Biochemist: The target is the DUF3263 domain-containing protein, and the binder is an antibody Fv whose heavy (HC) and light (LC) chains are each numbered sequentially.
Target sequence: MNIAEALELERMWWRLLGAKDEAIRERFGLSPVRYYQQLNAIIETPEALALDAQTVNRLRRIRGLKWS
Starting Fv: VH: EVKLEESGGGLVQPGGSMKLSCVASGFTFATYDMNWVRQSPEKGLEWVAEIGMFASNYGTHYAESVKGRFTISRDDSKSSVYLQMNNLRPEDTGIYYCTRSHYGVFDYWGQGTLVTVSA VL: DIVLTQSPASLAVSLGQRATISCRASESVYADGVDFLNWFQQKPGQPPKLLIYSASNLLSGVPARFSGSGSGTDFSLNIHPMEEDDIAMYFCQQGLKYPITFGGGTKLEIK

A model of the two together, with the target as the first chain:
Amino acid sequence: MNIAEALELERMWWRLLGAKDEAIRERFGLSPVRYYQQLNAIIETPEALALDAQTVNRLRRIRGLKWS
Amino acid sequence: EVKLEESGGGLVQPGGSMKLSCVASGFTFATYDMNWVRQSPEKGLEWVAEIGMFASNYGTHYAESVKGRFTISRDDSKSSVYLQMNNLRPEDTGIYYCTRSHYGVFDYWGQGTLVTVSA
Amino acid sequence: DIVLTQSPASLAVSLGQRATISCRASESVYADGVDFLNWFQQKPGQPPKLLIYSASNLLSGVPARFSGSGSGTDFSLNIHPMEEDDIAMYFCQQGLKYPITFGGGTKLEIK
């Protein structure tokens, strides 16, 4: 899954409320479960943080993947 | 079509226990946070508990008024969320809604199940 | 806890006129570029129904006469033109911090 495209979708979540699952399938050809598994790995990368620190830090907080 | 159907409500004495269930269909249950929200004439709408989706390691959060007495759980294989309520008090009386969320936005609610705690 | 104070508690509006409902948060609900403030409608015997999320985003299928505005601590729900179908209770809700909290509600009636 492309890092920049994934972060773009996550910035758009409030415009996609109730339609995110279909957007995931359409954009990435992934099930929602597979998408979130890959997203959890992506947000731990330096590349993702460099591209969009605000979105990555929000996602880390929500997912509980950080030492909080 | 999204559906959330609560069950298990009824009349219970103070100090008693009750387990609520909610069965979901029409969406990918595993990727939604699930919540219980109750409503009474005295207190209005009151968030009770949340259990996170699988990618959030099923993290749980509780309103202070129910901590230590209520336990939220889920079974993704059955598309179900549960609320175990112990040591019930009259102030726990109300309609209990099952609701799904992303990012703290409750976009779909069940019809609710009535819980009455009365001597 | 973030306390949400709605005003007025009750509001009567003539058909075709504007209804405005206010919600004030005891602390900011803004974070990460988003206001975590949502609006619900509830009719008797029904669960709450989401109208507006993130202060100003209209949920798909909600009539365009509903709109939301504000940021930080001060928010408004507007209904224009007022119709009979809009007679209901209205609640604001914040989703930023635990515990998740709701406003006390505003009863909207036809004058």
Everything we say about structure and effect comes from a structural model: likely, perhaps, but computed and never measured. Take HC Thr31 to Phe, in CDR-H1. What does this mutation do?

Structural biologist: It is predicted to destabilize the complex severely, so the starting Fv remains the parent. There, HC Thr31 lies against target Pro32, Val33 and Tyr36. The model finds no reliable placement for Phe31. The larger ring may be too bulky for this spot, though that is an inference.

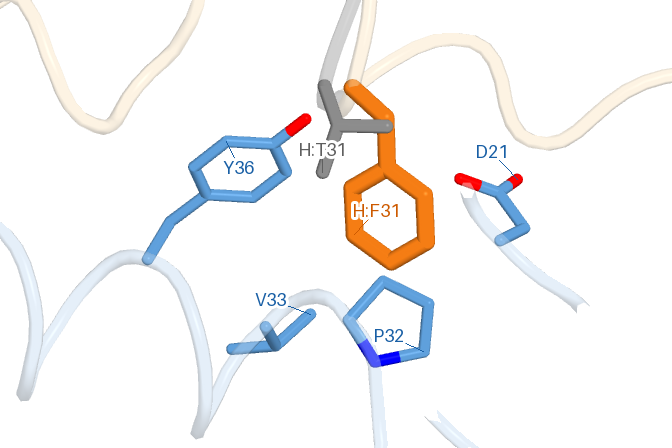
HC Thr31 to Phe near target Asp21, Pro32, Val33 and Tyr36, with the old side chain in gray, the new one in orange and the target in blue. Only one of the repeated predictions is pictured each time, with dashes for its possible hydrogen bonds; a bond that most other predictions lack is treated as absent in the text.

Biochemist: Next, a design with three mutations: HC Thr31 to Val, HC His102 to Gln in CDR-H3, and LC Ile100 to Tyr in CDR-L3.

Structural biologist: It outperforms the parent in silico and becomes the new parent, carrying all three forward. Val31 keeps the contacts with target Pro32, Val33 and Tyr36. His102 only grazes target Tyr36, whereas Gln102 hydrogen-bonds to it. LC Ile100 has no lasting contact, but Tyr100 hydrogen-bonds to target Lys66. The two new polar contacts may help, but the gain can't be divided among the three.

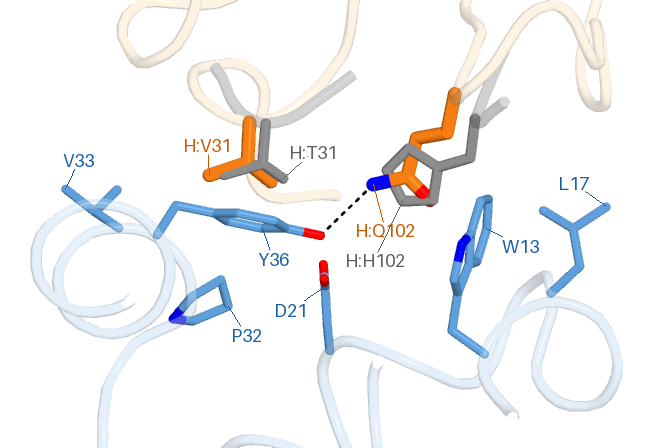
HC Thr31 to Val and HC His102 to Gln near target Trp13, Leu17, Asp21, Pro32, Val33 and Tyr36.

Biochemist: Now HC Thr28 to Glu and HC Val31 to Glu, both in CDR-H1, with LC Tyr53 to Leu in the light-chain framework.

Structural biologist: The model expects a drastic loss of affinity, and the parent stands. In the parent, Thr28 touches target Pro32, Val31 covers Pro32, Val33 and Tyr36, and LC Tyr53 rests on Trp14 and Leu17 while its side chain hydrogen-bonds to Trp14's backbone. None of the replacements is placed with confidence. Charge beside apolar Pro32 and Val33 is a plausible problem, but the three mutations can't be separated.

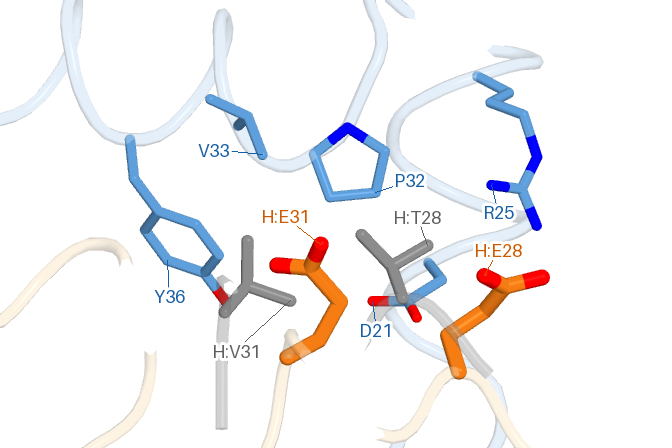
HC Val31 to Glu and HC Thr28 to Glu near target Asp21, Arg25, Pro32, Val33 and Tyr36.

Biochemist: And HC Ala30 to Trp in CDR-H1, LC Tyr53 to Lys, and LC Leu59 to Trp in CDR-L2?

Structural biologist: Far inferior by the score; the parent is kept. Ala30 and LC Leu59 make only light contact in the parent, with target Val33 and Leu17 respectively, while LC Tyr53 is well engaged with Trp14 and Leu17. All three new side chains lack a dependable position, so the contacts can't say which one does the damage.

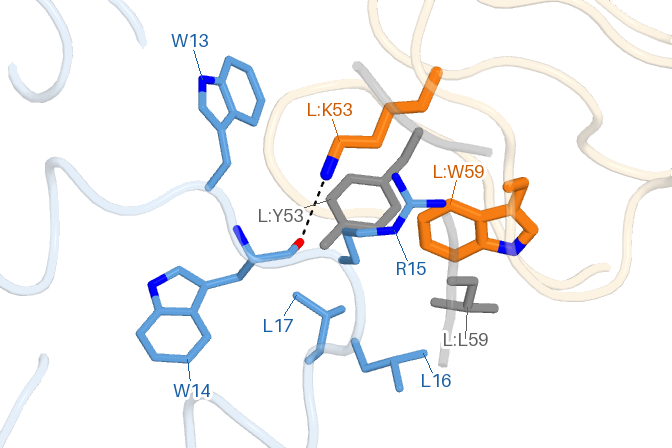
LC Tyr53 to Lys and LC Leu59 to Trp near target Trp13, Trp14, Arg15, Leu16 and Leu17.

Biochemist: LC Tyr53 to Lys again, this time with HC Val31 to Pro and HC Gly59 to Asn in CDR-H2.

Structural biologist: Once more the complex is predicted to be greatly destabilized, and the parent holds. Val31's apolar contacts and LC Tyr53's contacts are no longer reliably modelled, nor is Gly59's slight touch on target Lys66. Lys53 now appears in two poor designs, each time in company, so suspicion is fair but proof is lacking.

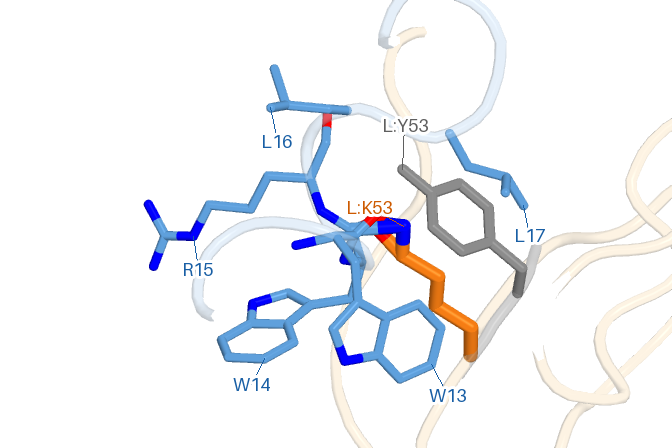
LC Tyr53 to Lys near target Trp13, Trp14, Arg15, Leu16 and Leu17.

Biochemist: What about HC Tyr32 to Ser in CDR-H1, HC Tyr103 to Glu in CDR-H3, and LC Phe36 to Ile in CDR-L1?

Structural biologist: Affinity is expected to stay about level, so the parent is retained. Glu103 still covers target Trp13 and Ile62, and adds a hydrogen bond to Trp13 and a salt bridge with Arg58. It also sits near Glu10, a like charge, which may offset the gain. Ser32 and LC Ile36 give up only faint contacts, with Asp21 and Arg61.

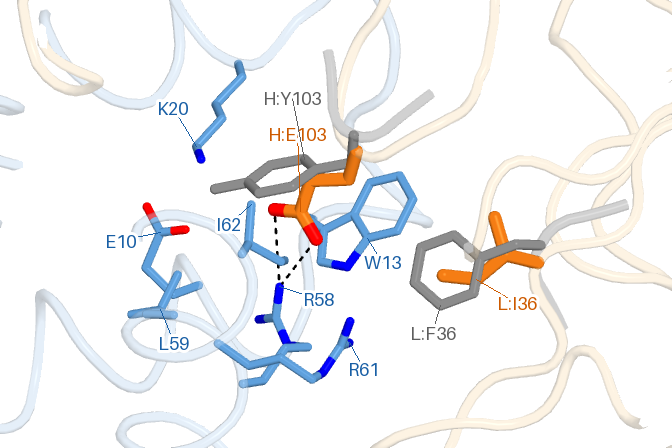
HC Tyr103 to Glu and LC Phe36 to Ile near target Glu10, Trp13, Lys20, Arg58, Leu59, Arg61 and Ile62.

Biochemist: Then HC Ser56 to Asp in CDR-H2, HC Tyr103 to Arg, and LC Asp32 to Leu in CDR-L1.

Structural biologist: This design underperforms badly in silico, leaving the parent in place. LC Asp32 forms a salt bridge with target Arg61; Leu32 can only pack there. Arg103 reaches Trp13, Trp14 and Ile62 but lies close to Lys20, another positive charge. At 56, packing on Lys66 gives way to a backbone hydrogen bond to Trp67. The electrostatic changes are the likeliest cause, though their shares are unknown.

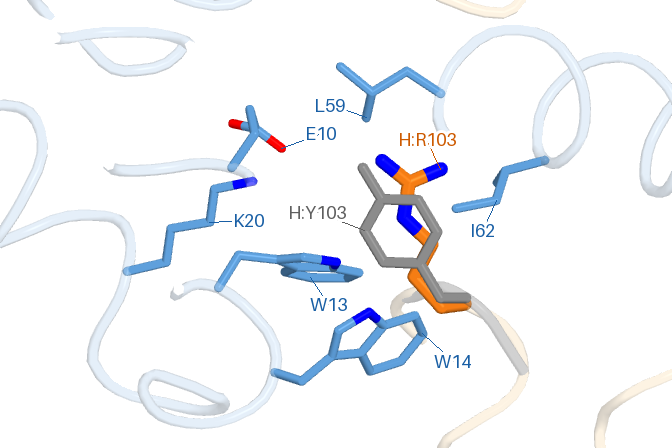
HC Tyr103 to Arg near target Glu10, Trp13, Trp14, Lys20, Leu59 and Ile62.

Biochemist: LC Tyr53 to Phe, as a single mutation?

Structural biologist: It is predicted to leave stability essentially unchanged, and the parent stays. Phe53 keeps the packing on target Trp14 and Leu17 but loses the hydrogen bond to Trp14's backbone. That bond therefore seems to be worth little here.

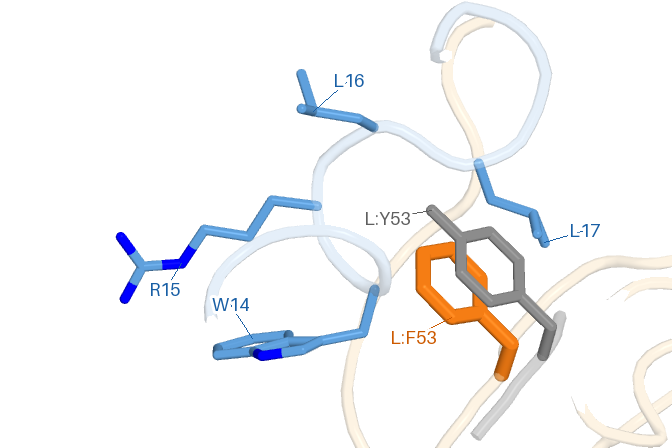
LC Tyr53 to Phe near target Trp14, Arg15, Leu16 and Leu17.

Biochemist: Another single mutation: HC Ser56 to Phe.

Structural biologist: It is expected to enhance affinity, and Phe56 joins the parent. Ser56 packs on target Lys66 alone; Phe56 covers both Arg63 and Lys66. The broader contact probably outweighs the hydrogen bond that LC Tyr98 loses to Lys66.

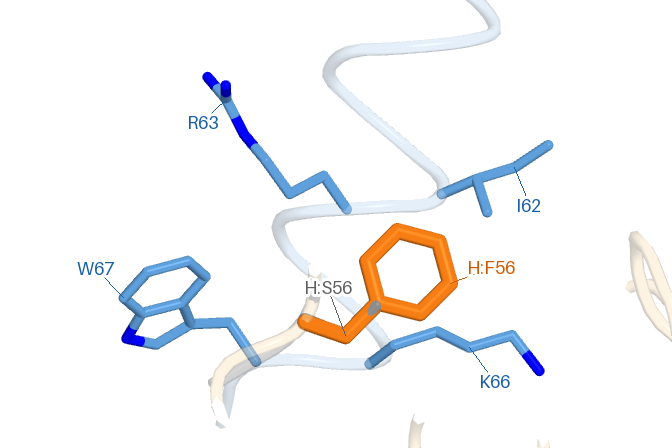
HC Ser56 to Phe near target Ile62, Arg63, Lys66 and Trp67.

Biochemist: From that parent, HC Phe56 to Asn together with LC Phe36 to Tyr.

Structural biologist: The pair is inferior by the score, so Phe56 and LC Phe36 both stay. Asn56 keeps Lys66 but loses Arg63. LC Tyr36 gains a hydrogen bond to target Arg61, which evidently doesn't compensate. The smaller surface at 56 may explain the drop, although the two mutations are untested apart.

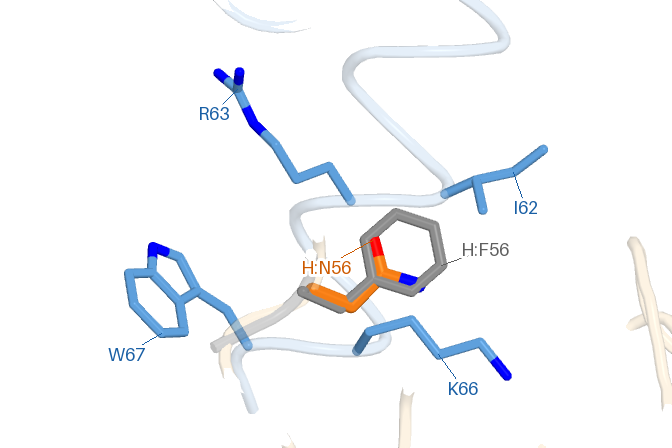
HC Phe56 to Asn near target Ile62, Arg63, Lys66 and Trp67.

Biochemist: HC Asp33 to Gly in CDR-H1, with HC Asp107 to Pro in CDR-H3?

Structural biologist: A large loss of affinity is predicted, and the parent is unchanged. Asp33 forms a salt bridge with target Lys66, which Gly33 cannot. HC Glu50 loses its own salt bridge with Lys66 as well. Asp107 merely brushes Leu17 and Gly18. Losing negative charge around Lys66 is a reasonable explanation, but Pro107 may contribute.

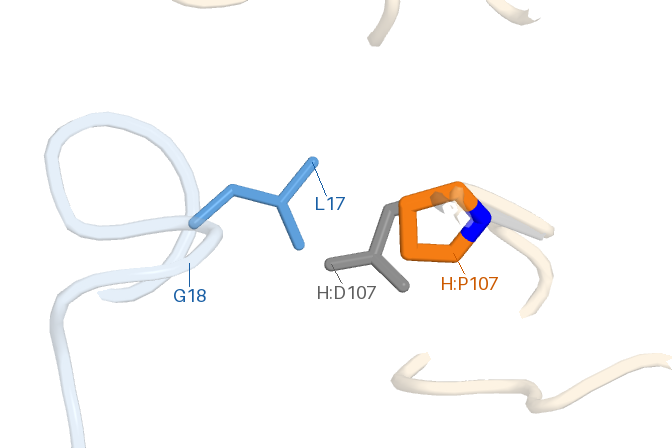
HC Asp107 to Pro near target Leu17 and Gly18.

Biochemist: Consider HC Phe54 to Asp in CDR-H2 and LC Tyr98 to Gly in CDR-L3.

Structural biologist: The complex is predicted to be far less stable, so the parent remains. Phe54 packs on target Val33, Tyr36 and Gln37; Asp54 scarcely meets Gln37. LC Tyr98 gives up its packing on Leu65, leaving a backbone-to-backbone hydrogen bond with Lys66. Two aromatic contacts vanish together, so neither can be blamed alone.

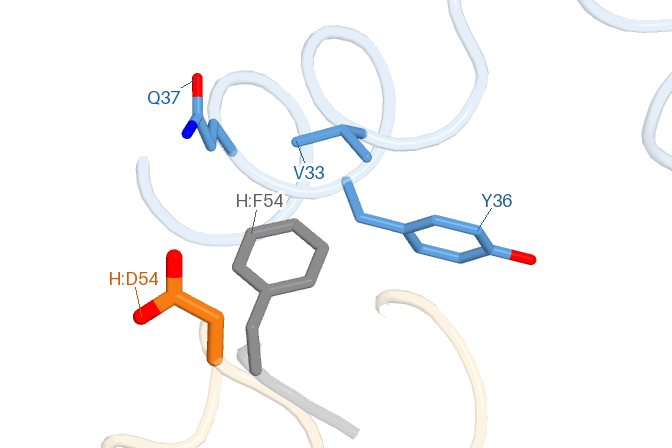
HC Phe54 to Asp near target Val33, Tyr36 and Gln37.

Biochemist: Three more together: HC Thr28 to Ala, HC Tyr103 to Trp, and LC Val34 to Tyr in CDR-L1.

Structural biologist: They roughly match the parent in silico, and it is not replaced. Ala28 still packs on target Pro32. Trp103 stays on Trp13 and Ile62 but loses hydrogen bonds to Glu10 and Lys20. LC Tyr34 shifts from Trp13 to Trp14 and hydrogen-bonds to Arg11's backbone. Gains and losses may simply balance.

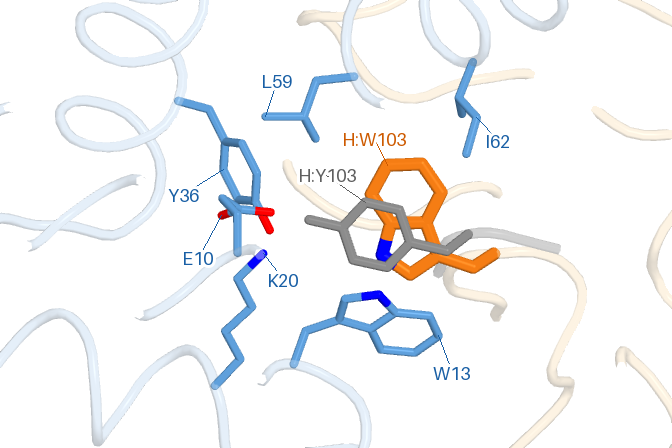
HC Tyr103 to Trp near target Glu10, Trp13, Lys20, Tyr36, Leu59 and Ile62.

Biochemist: LC Tyr100 to Glu, alone. Lys66 is positive, after all.

Structural biologist: Even so, it is expected to reduce affinity greatly, and Tyr100 is kept. The hydrogen bond to target Lys66 disappears, and Glu100 settles into no lasting contact there. Opposite charge alone doesn't secure a salt bridge. One lost hydrogen bond hardly accounts for so large a fall, so part of it is unexplained.

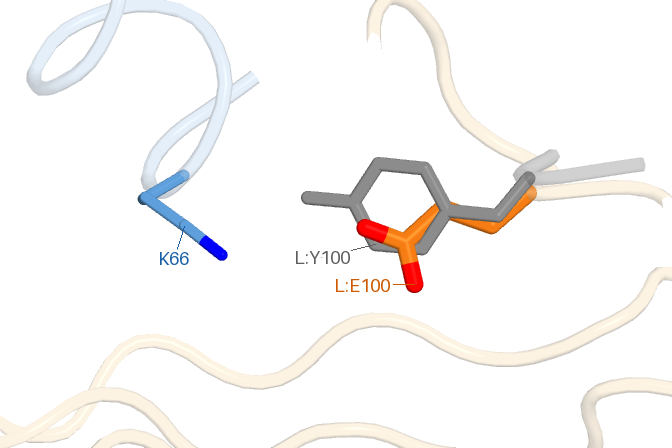
LC Tyr100 to Glu near target Lys66.

Biochemist: HC Phe56 to Asn returns, now with LC Asn57 to Leu in CDR-L2.

Structural biologist: This design underperforms the parent, which carries on. Asn56 again loses target Arg63 and retains Lys66, while LC Leu57 packs on Trp14 just as Asn57 does. The contacts point towards position 56, without isolating it.

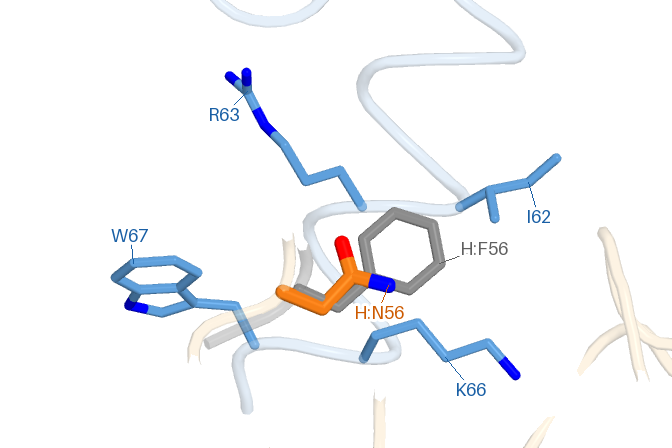
HC Phe56 to Asn near target Ile62, Arg63, Lys66 and Trp67.

Biochemist: How about HC Gly59 to Ser with LC Val34 to Asp?

Structural biologist: The model expects weaker binding, and the parent is kept. Ser59 touches target Lys66 and Trp67 as faintly as Gly59 does. LC Val34 packs on Trp13, but Asp34 only skims Trp13 and Arg58. A charged side chain probably suits the aromatic surface less well, even though HC Gln102 regains a hydrogen bond to Tyr36.

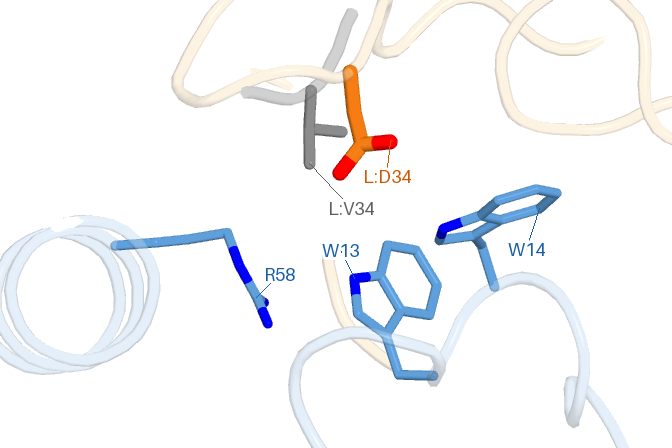
LC Val34 to Asp near target Trp13, Trp14 and Arg58.

Biochemist: LC Tyr53 to Ser, plus LC Ser54 to Ala in CDR-L2.

Structural biologist: The pair is predicted to stabilize the complex, and both mutations enter the parent. Ser53 gives up packing on target Trp14 and Leu17 but keeps the hydrogen bond to Trp14's backbone. Ala54 now packs on Trp14, which Ser54 hardly reaches. HC Gln102 also hydrogen-bonds to Tyr36, and HC Tyr103 gains Leu59. Small, apolar Ala54 may suit Trp14, but the pair is not separated.

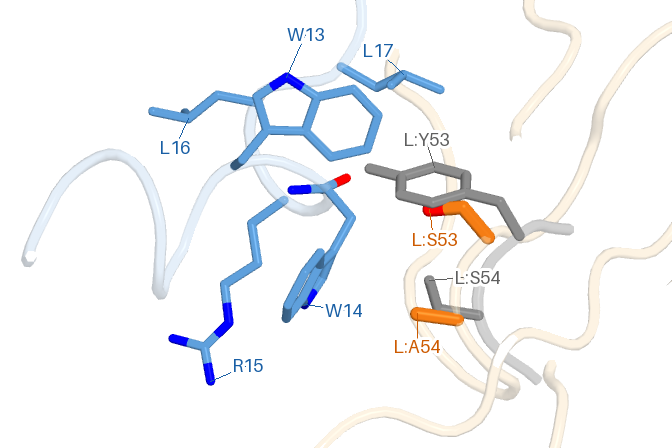
LC Tyr53 to Ser and LC Ser54 to Ala near target Trp13, Trp14, Arg15, Leu16 and Leu17.

Biochemist: And HC Phe56 to Leu by itself?

Structural biologist: No real change in affinity is expected, so Phe56 stays. Leu56 also packs on target Arg63 and Lys66, which suggests that apolar bulk matters more here than an aromatic ring.

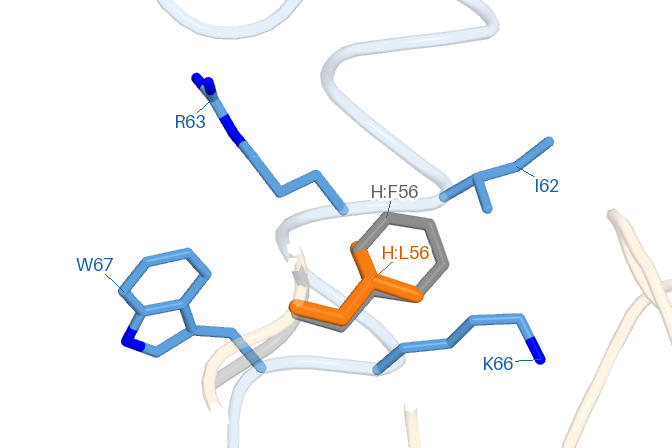
HC Phe56 to Leu near target Ile62, Arg63, Lys66 and Trp67.

Biochemist: Which design is best overall, then?

Structural biologist: The current parent, predicted to be far better than the starting Fv. It carries HC Thr31 to Val, Ser56 to Phe and His102 to Gln, and LC Tyr53 to Ser, Ser54 to Ala and Ile100 to Tyr.
Final Fv: VH: EVKLEESGGGLVQPGGSMKLSCVASGFTFAVYDMNWVRQSPEKGLEWVAEIGMFAFNYGTHYAESVKGRFTISRDDSKSSVYLQMNNLRPEDTGIYYCTRSQYGVFDYWGQGTLVTVSA VL: DIVLTQSPASLAVSLGQRATISCRASESVYADGVDFLNWFQQKPGQPPKLLISAASNLLSGVPARFSGSGSGTDFSLNIHPMEEDDIAMYFCQQGLKYPYTFGGGTKLEIK

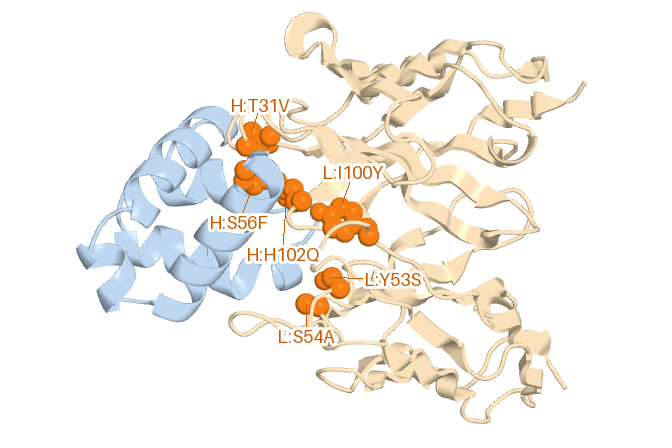
The whole final complex, with the target pale blue, the binder pale orange and the side chains that differ from the start as orange spheres.

Biochemist: So what does this target want from a binder?

Structural biologist: The predictions favor apolar side chains over target Pro32, Val33 and Tyr36. At HC 31 that means compact Val, since Phe fails on its own, while Glu and Pro appear only in poor combinations. HC Phe54 covers the same patch, and Asp there belongs to a much weaker pair.

Around the target's basic residues, they favor well-placed acids: HC Asp33 and Glu50 at Lys66, and LC Asp32 at Arg61. The evidence for 33 and 32 comes from combined mutations. Placement matters, because LC Tyr100 serves Lys66 and Glu100 does not. HC 56 wants apolar bulk over Arg63 and Lys66: Phe beats Ser, Leu equals Phe, and Asn sits in two weaker pairs.

Near Trp13 and Trp14, LC 34 accepts Val, and Tyr in a neutral combination; Asp is doubtful. LC 53 tolerates Phe, and Ser does well beside Ala54, while Lys and Leu occur only in failed groups. HC 103 is forgiving: Tyr works, and Glu and Trp sit in neutral combinations. Arg, close to Lys20, is best avoided, though it too was never tested alone.